# Nanobody substitutions against a histone deacetylase interacting domain

The target is a histone deacetylase interacting domain-containing protein from Brassicaceae.

Target sequence: MDGEGSKPKANIDDAYAYLRTVKDKFHNDHDKYDKFLAIMNNFEARRIDKAHCIIEVRELFKGHQDLISGFNKFLPESLEISCGPT

Starting nanobody (VHH), numbered sequentially along the chain: QVQLVESGGGLVQAGGSLRLSCAASGSSLYFFPRGWYRQAPGKQRELVAAILLFGNIQYADSVKGRFTLSRDNAKNTVYLQMNSLKPEDTAVYYCNVFGYGSYWGQGTQVTVSS

Modelled complex:
């Protein structure tokens, strides 16, 4: 019934809430938050592709299933083909 | 300690186009959602467009199909291409880059005359 509202439809409010959650989770671990930012920057600068970015984020958030689950909300089911292969 | 410099605003006739730029300097804020917000006289500030995680872009319904958000990674700059401008697009446009706090530019005035 509500398949369209579950995954690639995350909006800006969801993104800010997620980033706030990550920042709050690593409140006393500034290095981990900085690593997350660096991974996203490497993706945006095309130094790593989407698949590599996902792997690095999942490794960084190992042990934090809530952060991994939240991150997946921004991944469409066909993320690796959402912008076409490059 | 991020600094944002908006530019590209001005006066334009309805149906016209403008391209706003937001250049970010300072530490490592290029990785967060980058948004443009606007505030018209007597109205609350509202989202116009934002780059989300993985580069997905969200637009306000009122600008979909007319505005395009893009990024130049080499210049640490985001752009808002505004086409088919309407008088109701008149506002001060603010760039926002989420970092270790909410950072806003000083704003650029866009005035669309009929």
């Amino acid at each position: 019934m509500d398949g369209e509202g579950s995954k690639p439809k995350a909006n800006i409010d969801d993104a800010y809430a997620y980033l706030r959650t990550v920042k709050d989770k690593f409140h006393n671990d500034h290095d981990k938050y900085d690593k997350f930012l660096a991974i996203m920057n490497n993706f945006e600068a095309r130094r790593i592709d989407k698949a590599h970015c996902i792997i690095e984020v999942r490794e960084l958030f190992k042990g934090h299933q809530d952060l991994i689950s939240g991150f997946n909300k921004f991944l469409p089911e066909s993320l690796e083909i959402s912008c076409g292969p490059t | 300690q991020v600094q944002l410099v908006e530019s590209g605003g001005g006066l334009v006739q309805a149906g016209g186009s403008l391209r706003l730029s937001c250049a970010a300097s300072g530490s490592s804020l290029y990785f967060f959602p980058r948004g443009w917000y606007r505030q018209a006289p007597g109205k609350q500030r509202e989202l116009v467009a934002a780059i989300l995680l993985f580069g997905n872009i969200q637009y306000a319904d009122s600008v979909k199909g007319r505005f395009t958000l893009s990024r130049d990674n080499a210049k640490n700059t985001v752009y808002l291409q505004m086409n088919s401008l309407k008088p109701e697009d008149t506002a001060v446009y603010y760039c926002n880059v989420f970092g270790y706090g909410s950072y806003w530019g000083q704003g650029t005035q866009v005035t669309v005359s009929s």

All structures and changes in binding described here are computed, not measured.

## Trial 1: F54L/F98S/G101T

In the binder's CDR2, F54 sits against target F43, C53, I54, F71, F74 and L75. In CDR3, F98 contacts target Y16 and L19, and G101 grazes K23. Together, the three substitutions are expected to enhance affinity, and this variant becomes the parent sequence.

L54 keeps most of the hydrophobic pocket, losing C53 and I54 but adding M40. S98 touches only Y16, and T101 has no stable contact. Binder P33 now reaches target I12, and framework Y37 hydrogen-bonds to Y16. The benefit may come from this resettling, but no single substitution can be credited.

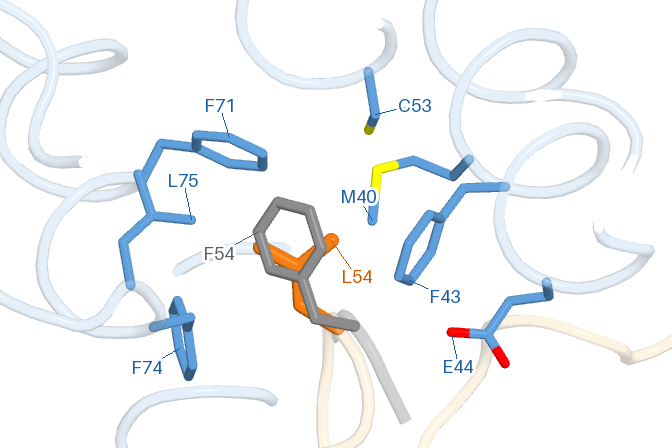
F54L is shown with the old side chain in gray, the new one in orange, and target residues including F43, F71 and F74 in blue. Dashes in these pictures mark polar contacts in a single prediction; the discussion ignores those that don't recur across predictions.

## Trial 2: S28R/P33R/L52T/S98A

Binder S28 brushes target N41, P33 rests on I12, Y16 and L19, L52 contacts N11 and I12, and S98 touches Y16. The predicted effect is strongly negative, and the parent sequence is kept.

No reliable binding mode emerges. Placing charged and polar groups beside target I12 could be responsible, although the four changes cannot be separated.

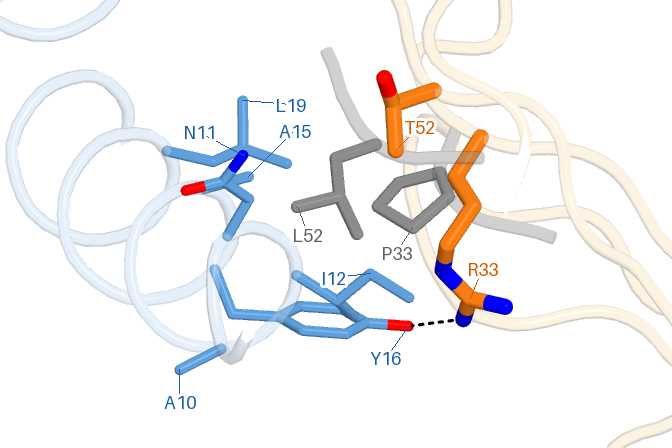
P33R and L52T are shown with target N11, I12, Y16 and L19.

## Trial 3: L54K

Lysine replaces the binder leucine lodged among target M40, F43, F71, F74 and L75. This is expected to reduce affinity sharply, so it is not retained.

The binder can no longer be placed with confidence. Burying a charge among these nonpolar side chains probably costs too much in lost hydration.

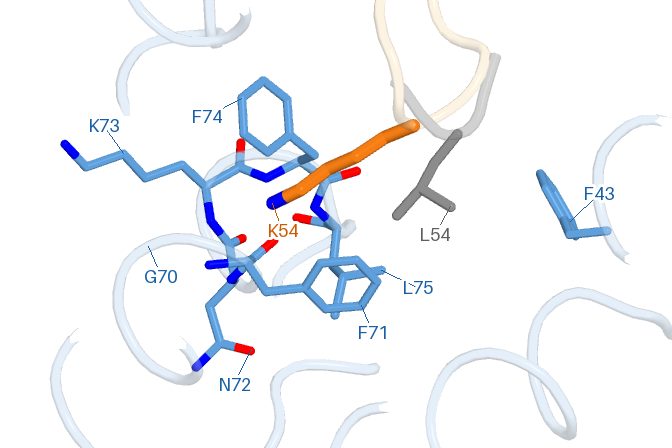
L54K, laid onto the parent's pose, is shown with target F43, F71, F74 and L75.

## Trial 4: L52N

Binder L52 lies against target N11 and I12. Changing it to asparagine has a large negative predicted effect, and leucine stays.

The model finds no dependable pose. Because the two residues are similar in size, the likely problem is polarity: an amide is a poor partner for the hydrocarbon side chain of I12.

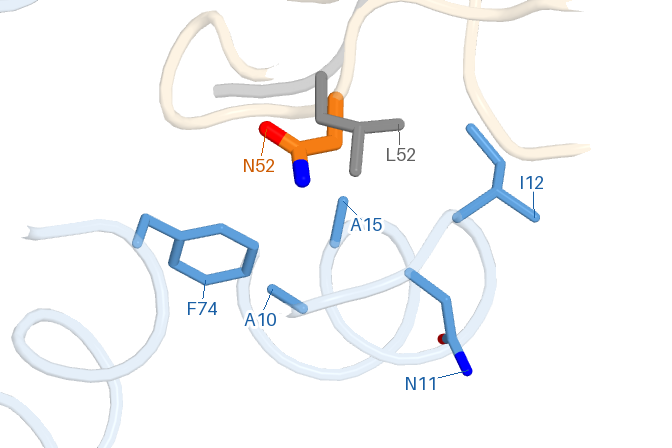
L52N, laid onto the parent's pose, is shown with target A10, N11 and I12.

## Trial 5: P33S

The ring of binder P33, in CDR1, meets target I12, Y16 and L19. Serine here is expected to reduce affinity and is not carried forward.

S33 makes no lasting contact. Binder F31 also leaves target L37, M40 and N41, while R34 gains a salt bridge with E44. A small polar residue probably leaves the hydrophobic patch uncovered and lets the loop rearrange.

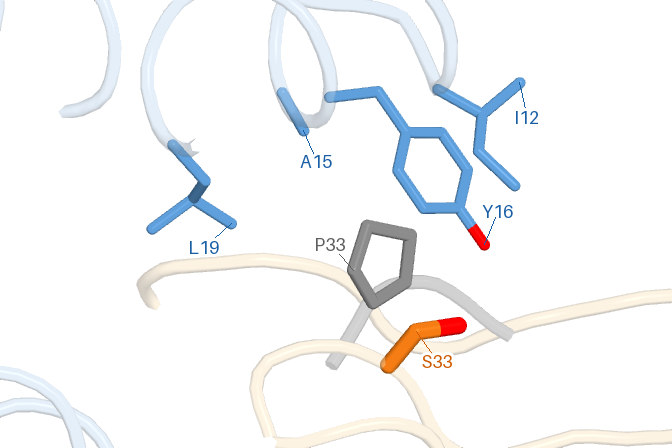
P33S is shown with target I12, A15, Y16 and L19.

## Trial 6: F32L/P33R/L52I/L54M

Binder F32 touches target L19, P33 covers I12, Y16 and L19, L52 meets N11 and I12, and L54 fills the pocket around F71. The predicted effect is negative, leaving the parent sequence unchanged.

L32 adds target L37 and M40, I52 adds A15, and M54 extends to K50 and C53. However, R33 gives up L19, and binder F31 loses L37, M40 and N41, which may outweigh the gains. Since a pose forms here, arginine at position 33 is unlikely to explain trial 2 alone.

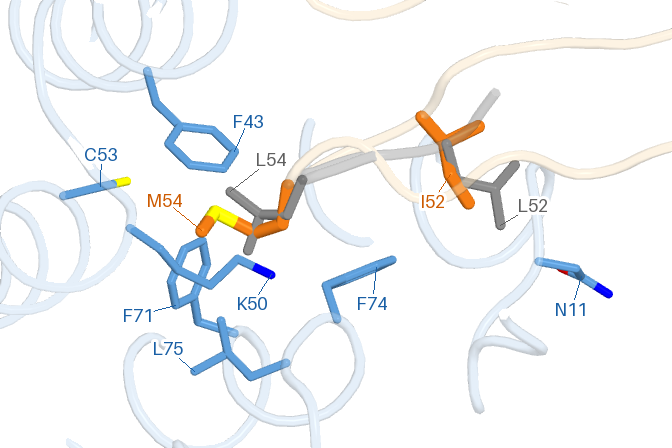
L54M and L52I are shown with target N11, F43, C53, F71 and F74.

## Trial 7: F31S/A50V/L53I/S98I

Binder F31 spans target L37, M40, N41 and E44, and A50 grazes I12. L53 contacts L19 and F74, and S98 contacts Y16. This set is expected to reduce affinity greatly and is discarded.

V50 gains packing against I12, I53 keeps the same partners, and I98 adds L19. S31 retains only M40 and N41, while binder P33 loses I12 and Y16, and Y37 loses its hydrogen bond to Y16. Weaker CDR1 packing is a plausible cause, though it is not isolated.

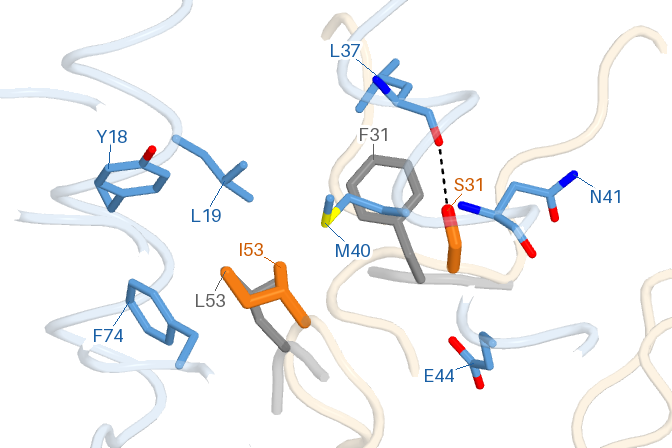
L53I and F31S are shown with target L19, L37, M40, N41 and F74.

## Trial 8: R34M/L52T/L54T/S98L

Binder R34 has no consistent partner, L52 lies on target N11 and I12, L54 occupies the hydrophobic pocket, and S98 touches Y16. The predicted effect is strongly negative, and none of the substitutions is kept.

No credible pose results. Threonine is shorter and more polar than leucine, so the CDR2 changes may weaken two sites that already proved sensitive to polarity.

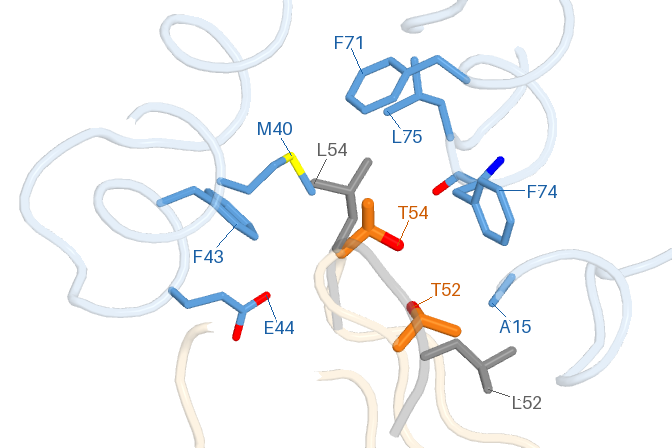
L54T and L52T, laid onto the parent's pose, are shown with target A15, M40, F43, F71 and F74.

## Trial 9: L53N

Binder L53 bridges target L19 and F74. A steep fall in affinity is expected with asparagine, so the parent sequence stands.

The complex has no well-defined arrangement. As at position 52, an amide probably cannot replace leucine's nonpolar packing. All three consecutive CDR2 leucines thus appear to serve as a hydrophobic anchor.

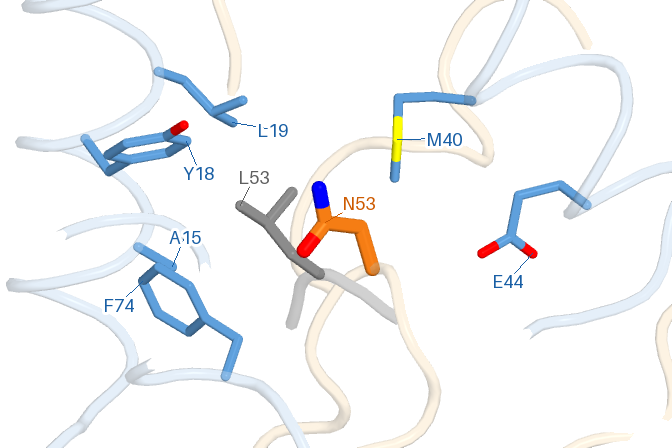
L53N is shown with target Y18, L19, M40 and F74.

## Trial 10: F31I/Q58F/S98V/Y100H

Binder F31 covers target L37, M40, N41 and E44. Q58 touches N11 and hydrogen-bonds to the I12 backbone, S98 meets Y16, and Y100 rests on K23 and Y33. The combination is expected to reduce affinity substantially and is dropped.

I31 has no stable contact, and F58 keeps N11 but lacks the amide needed for the hydrogen bond. V98 still meets Y16, while H100 contacts Y33 and bonds to K23 through its backbone. The losses at positions 31 and 58 may both contribute.

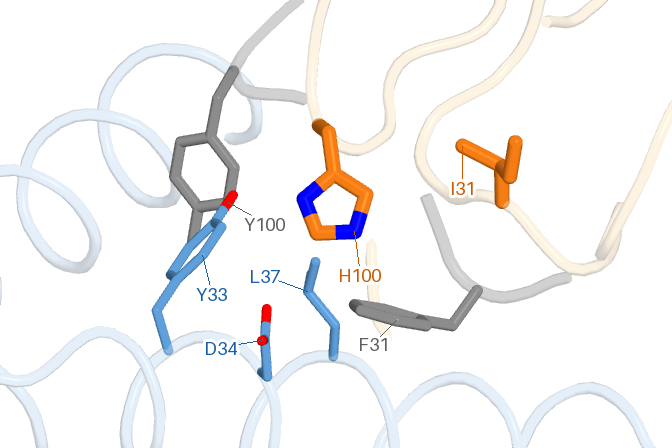
Y100H and F31I are shown with target Y33, D34 and L37, with the old binder laid onto the new pose.

## Trial 11: F31D/P33Y/N56M

Binder F31 lies along target L37, M40, N41 and E44, P33 sits on I12, Y16 and L19, and N56 hydrogen-bonds to the F74 backbone. The predicted effect is large and negative, so the parent sequence remains.

No pose can be assigned reliably. Aspartate could be repelled by target E44, tyrosine may crowd proline's site, and methionine cannot reproduce asparagine's hydrogen bonding.

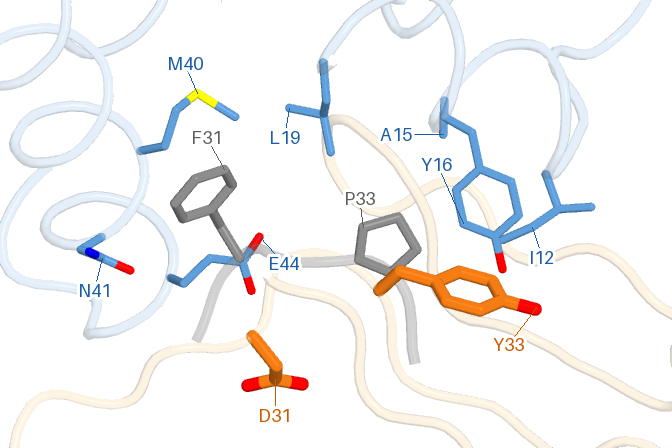
F31D and P33Y, laid onto the parent's pose, are shown with target Y16, L19, M40 and E44.

## Trial 12: S98W

Binder S98 touches only target Y16. Tryptophan at this position is expected to enhance affinity, and the variant becomes the parent sequence.

W98 lies across Y16, L19 and R20, although binder P33 loses I12. The broad ring probably covers helical surface that serine leaves exposed. This suggests that the gain in trial 1 did not require a small residue here.

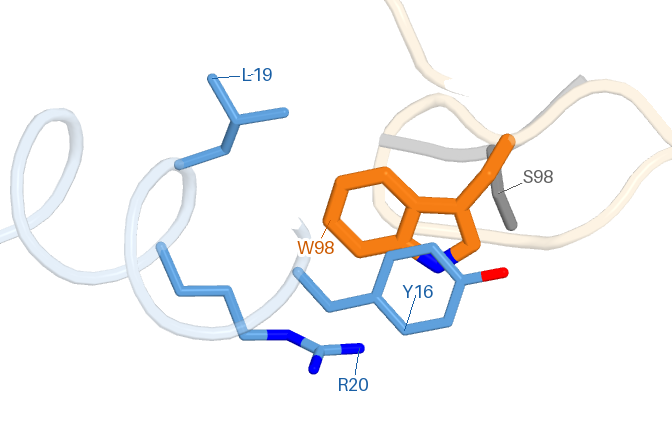
S98W is shown with target Y16, L19 and R20.

## Trial 13: L29P/F31Y/F32Y/N56Y

Binder L29 touches target L37, F31 contacts F36, L37, M40, N41 and E44, F32 meets L19, and N56 bonds to the F74 backbone. A marked reduction in affinity is expected, and the substitutions are set aside.

The binder shifts. P29 loses contact, Y31 moves to L37, A38 and N41, Y32 touches L37 and hydrogen-bonds to D34, and Y56 meets I12. Binder L54 also loses target F71. The new polar contacts apparently do not repay the disturbed packing.

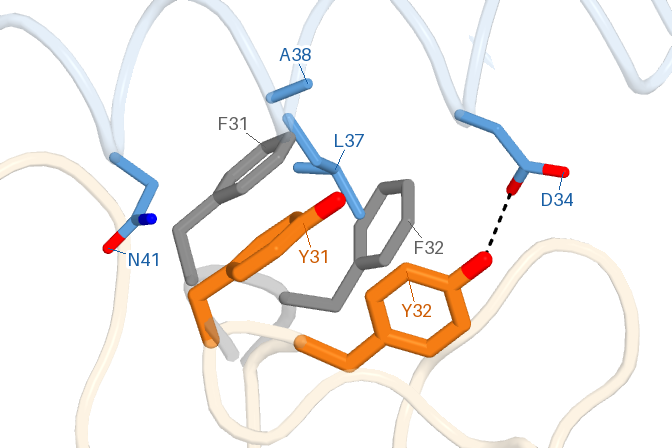
F31Y and F32Y are shown with target D34, L37, A38 and N41, with the old binder laid onto the new pose.

## Trial 14: Y100R

Binder Y100 lies against target L19, R20 and K23, and hydrogen-bonds to Y33 and the L19 backbone. With arginine, the predicted effect is negative, so tyrosine is retained.

R100 forms a salt bridge with target D34, and binder R34 gains another with E44, but tyrosine's contacts disappear. Charge pairs near solvent often contribute little, and these probably fail to compensate for the ring and its hydrogen bonds.

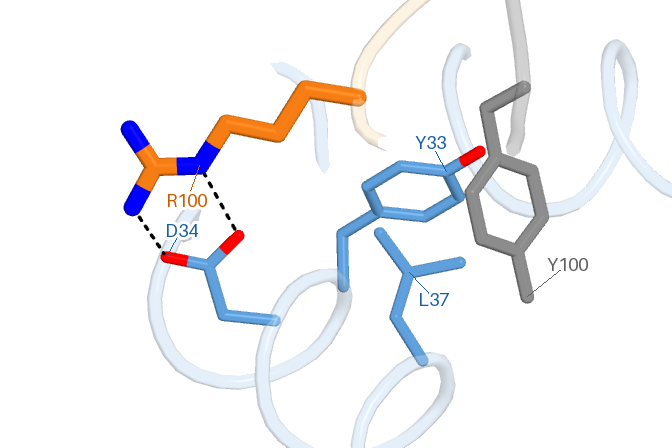
Y100R is shown with target Y33, D34 and L37, with the old binder laid onto the new pose.

## Trial 15: Y30G/F31L/L52A/W98F

Binder Y30 contacts target E44 and A45, with a backbone hydrogen bond to N41. F31 covers the helix from F36 to E44, L52 meets N11 and I12, and W98 spans Y16, L19 and R20. These substitutions are expected to reduce affinity severely and are not adopted.

In a shifted pose, G30 keeps only the backbone bond, L31 just grazes N41, A52 loses I12, and F98 loses R20. Shrinking four side chains at once probably removes too much packing.

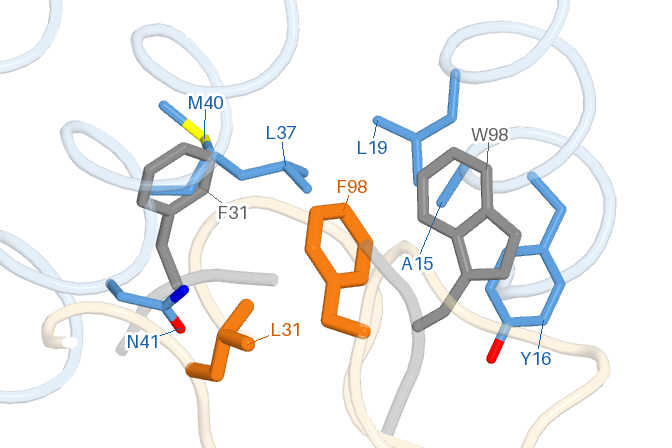
W98F and F31L are shown with target Y16, L19, L37, M40 and N41, with the old binder laid onto the new pose.

## Trial 16: F31I/N56L/W98Y

Binder F31 contacts target F36, L37, M40, N41 and E44, N56 bonds to the F74 backbone, and W98 covers Y16, L19 and R20. The predicted effect is strongly negative, and the parent sequence is unchanged.

The binder is displaced, leaving I31 without a steady partner and L56 only brushing F74. Y98 keeps Y16 and L19, but binder Y100 loses L19 and R20. Losing both the F31 packing and the N56 hydrogen bond may account for the decline.

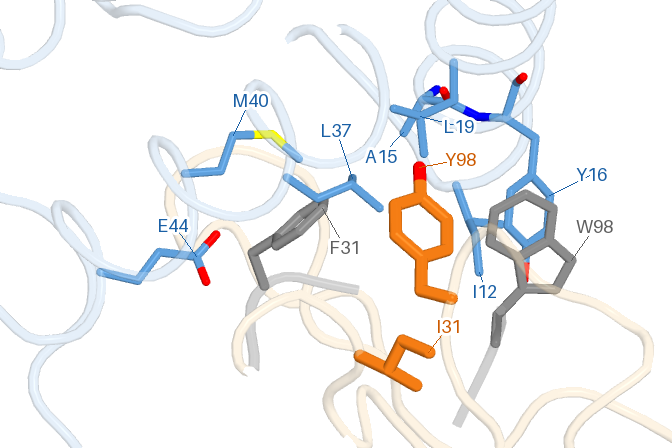
W98Y and F31I are shown with target Y16, L19, L37, M40 and E44.

## Trial 17: Y30G/P33I/W98Y/G99Q

Binder Y30 touches target E44 and A45 and bonds through its backbone to N41. P33 and W98 both contact Y16 and L19, W98 also reaches R20, and G99 has no stable partner. The set is expected to enhance affinity and becomes the parent sequence.

G30 only skims L37 and N41, while I33 preserves proline's contacts. Y98 keeps Y16 and L19 and hydrogen-bonds to K23, and the Q99 backbone bonds to target Y33. Binder F31 trades its packing for a backbone bond to N41, as F32 gains target Y33 and F36.

A reorganized CDR1 and new CDR3 hydrogen bonds may share the credit. Y30G and W98Y each appeared earlier in unfavorable sets, so a combination's outcome need not apply to each member.

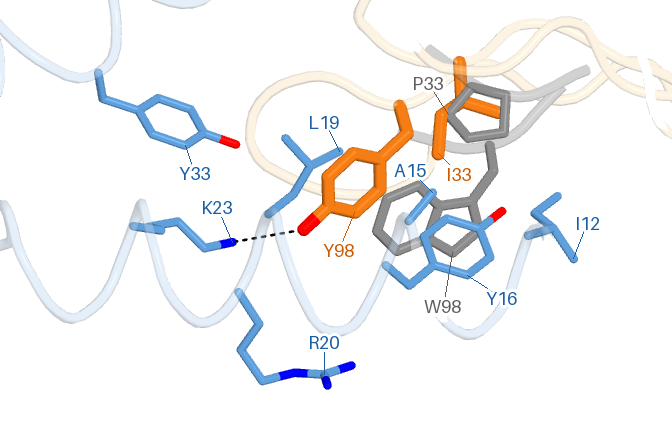
W98Y and P33I are shown with target Y16, L19, R20, K23 and Y33.

## Trial 18: F31I/I57L/Q58E

Binder F31 now bonds to target N41 through its backbone, and I57 has no lasting contact. Q58 touches N11 and I12 and hydrogen-bonds to the I12 backbone. The predicted effect is roughly neutral, and the parent sequence is kept.

I31 grazes L37 and E44, L57 gains a backbone bond to K9, and E58 preserves glutamine's contacts. F31I may be tolerated here because the ring has already given up its packing role.

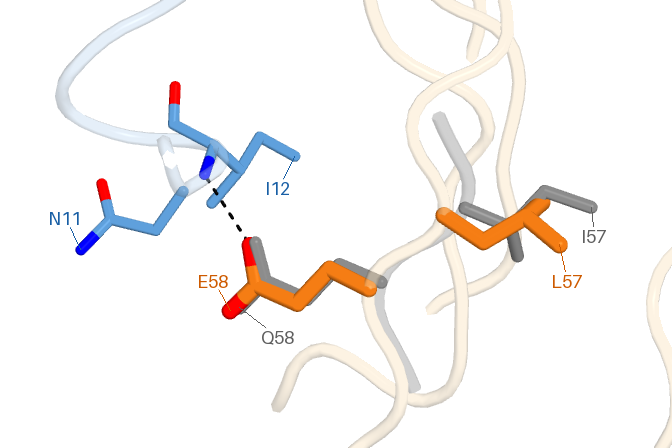
Q58E and I57L are shown with target N11 and I12.

## Final design

The best design comes from trial 17 and carries Y30G/P33I/F54L/F98Y/G99Q/G101T relative to the start. Its interface is modelled with confidence, and its predicted affinity is greatly enhanced.

Final sequence: QVQLVESGGGLVQAGGSLRLSCAASGSSLGFFIRGWYRQAPGKQRELVAAILLLGNIQYADSVKGRFTLSRDNAKNTVYLQMNSLKPEDTAVYYCNVYQYTSYWGQGTQVTVSS

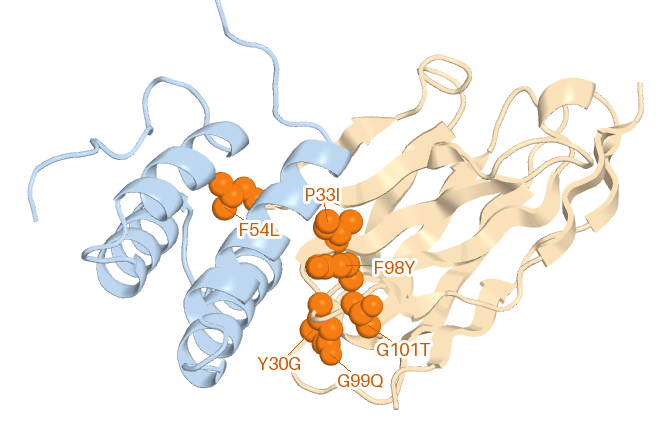
The final complex is shown with the target in pale blue, the binder in pale orange and side chains that differ from the start as orange spheres.

## What the predictions favor

The predictions favor a hydrophobic CDR2, with binder L52 against target I12, L53 against Y18, L19 and F74, and L54 among M40, F43, F71, F74 and L75. In CDR1, they favor nonpolar residues: proline or isoleucine at position 33 over target Y16 and L19, and a phenylalanine at 31 or 32 against L37 and M40. In CDR3, tryptophan or tyrosine at 98 covers Y16 and L19, and Y100 lies beside K23 and Y33.

Polar contacts surround this core, including binder N56 and Q58 to the target backbone, Y37 and N96 to Y16, and R34 to E44. Substitutions to avoid are polar or charged residues at positions 52–54, serine at 33, and trading Y100 for a salt bridge. Removing hydrogen bonding at 56 or 58 also appears unfavorable, although it is tested only in combination.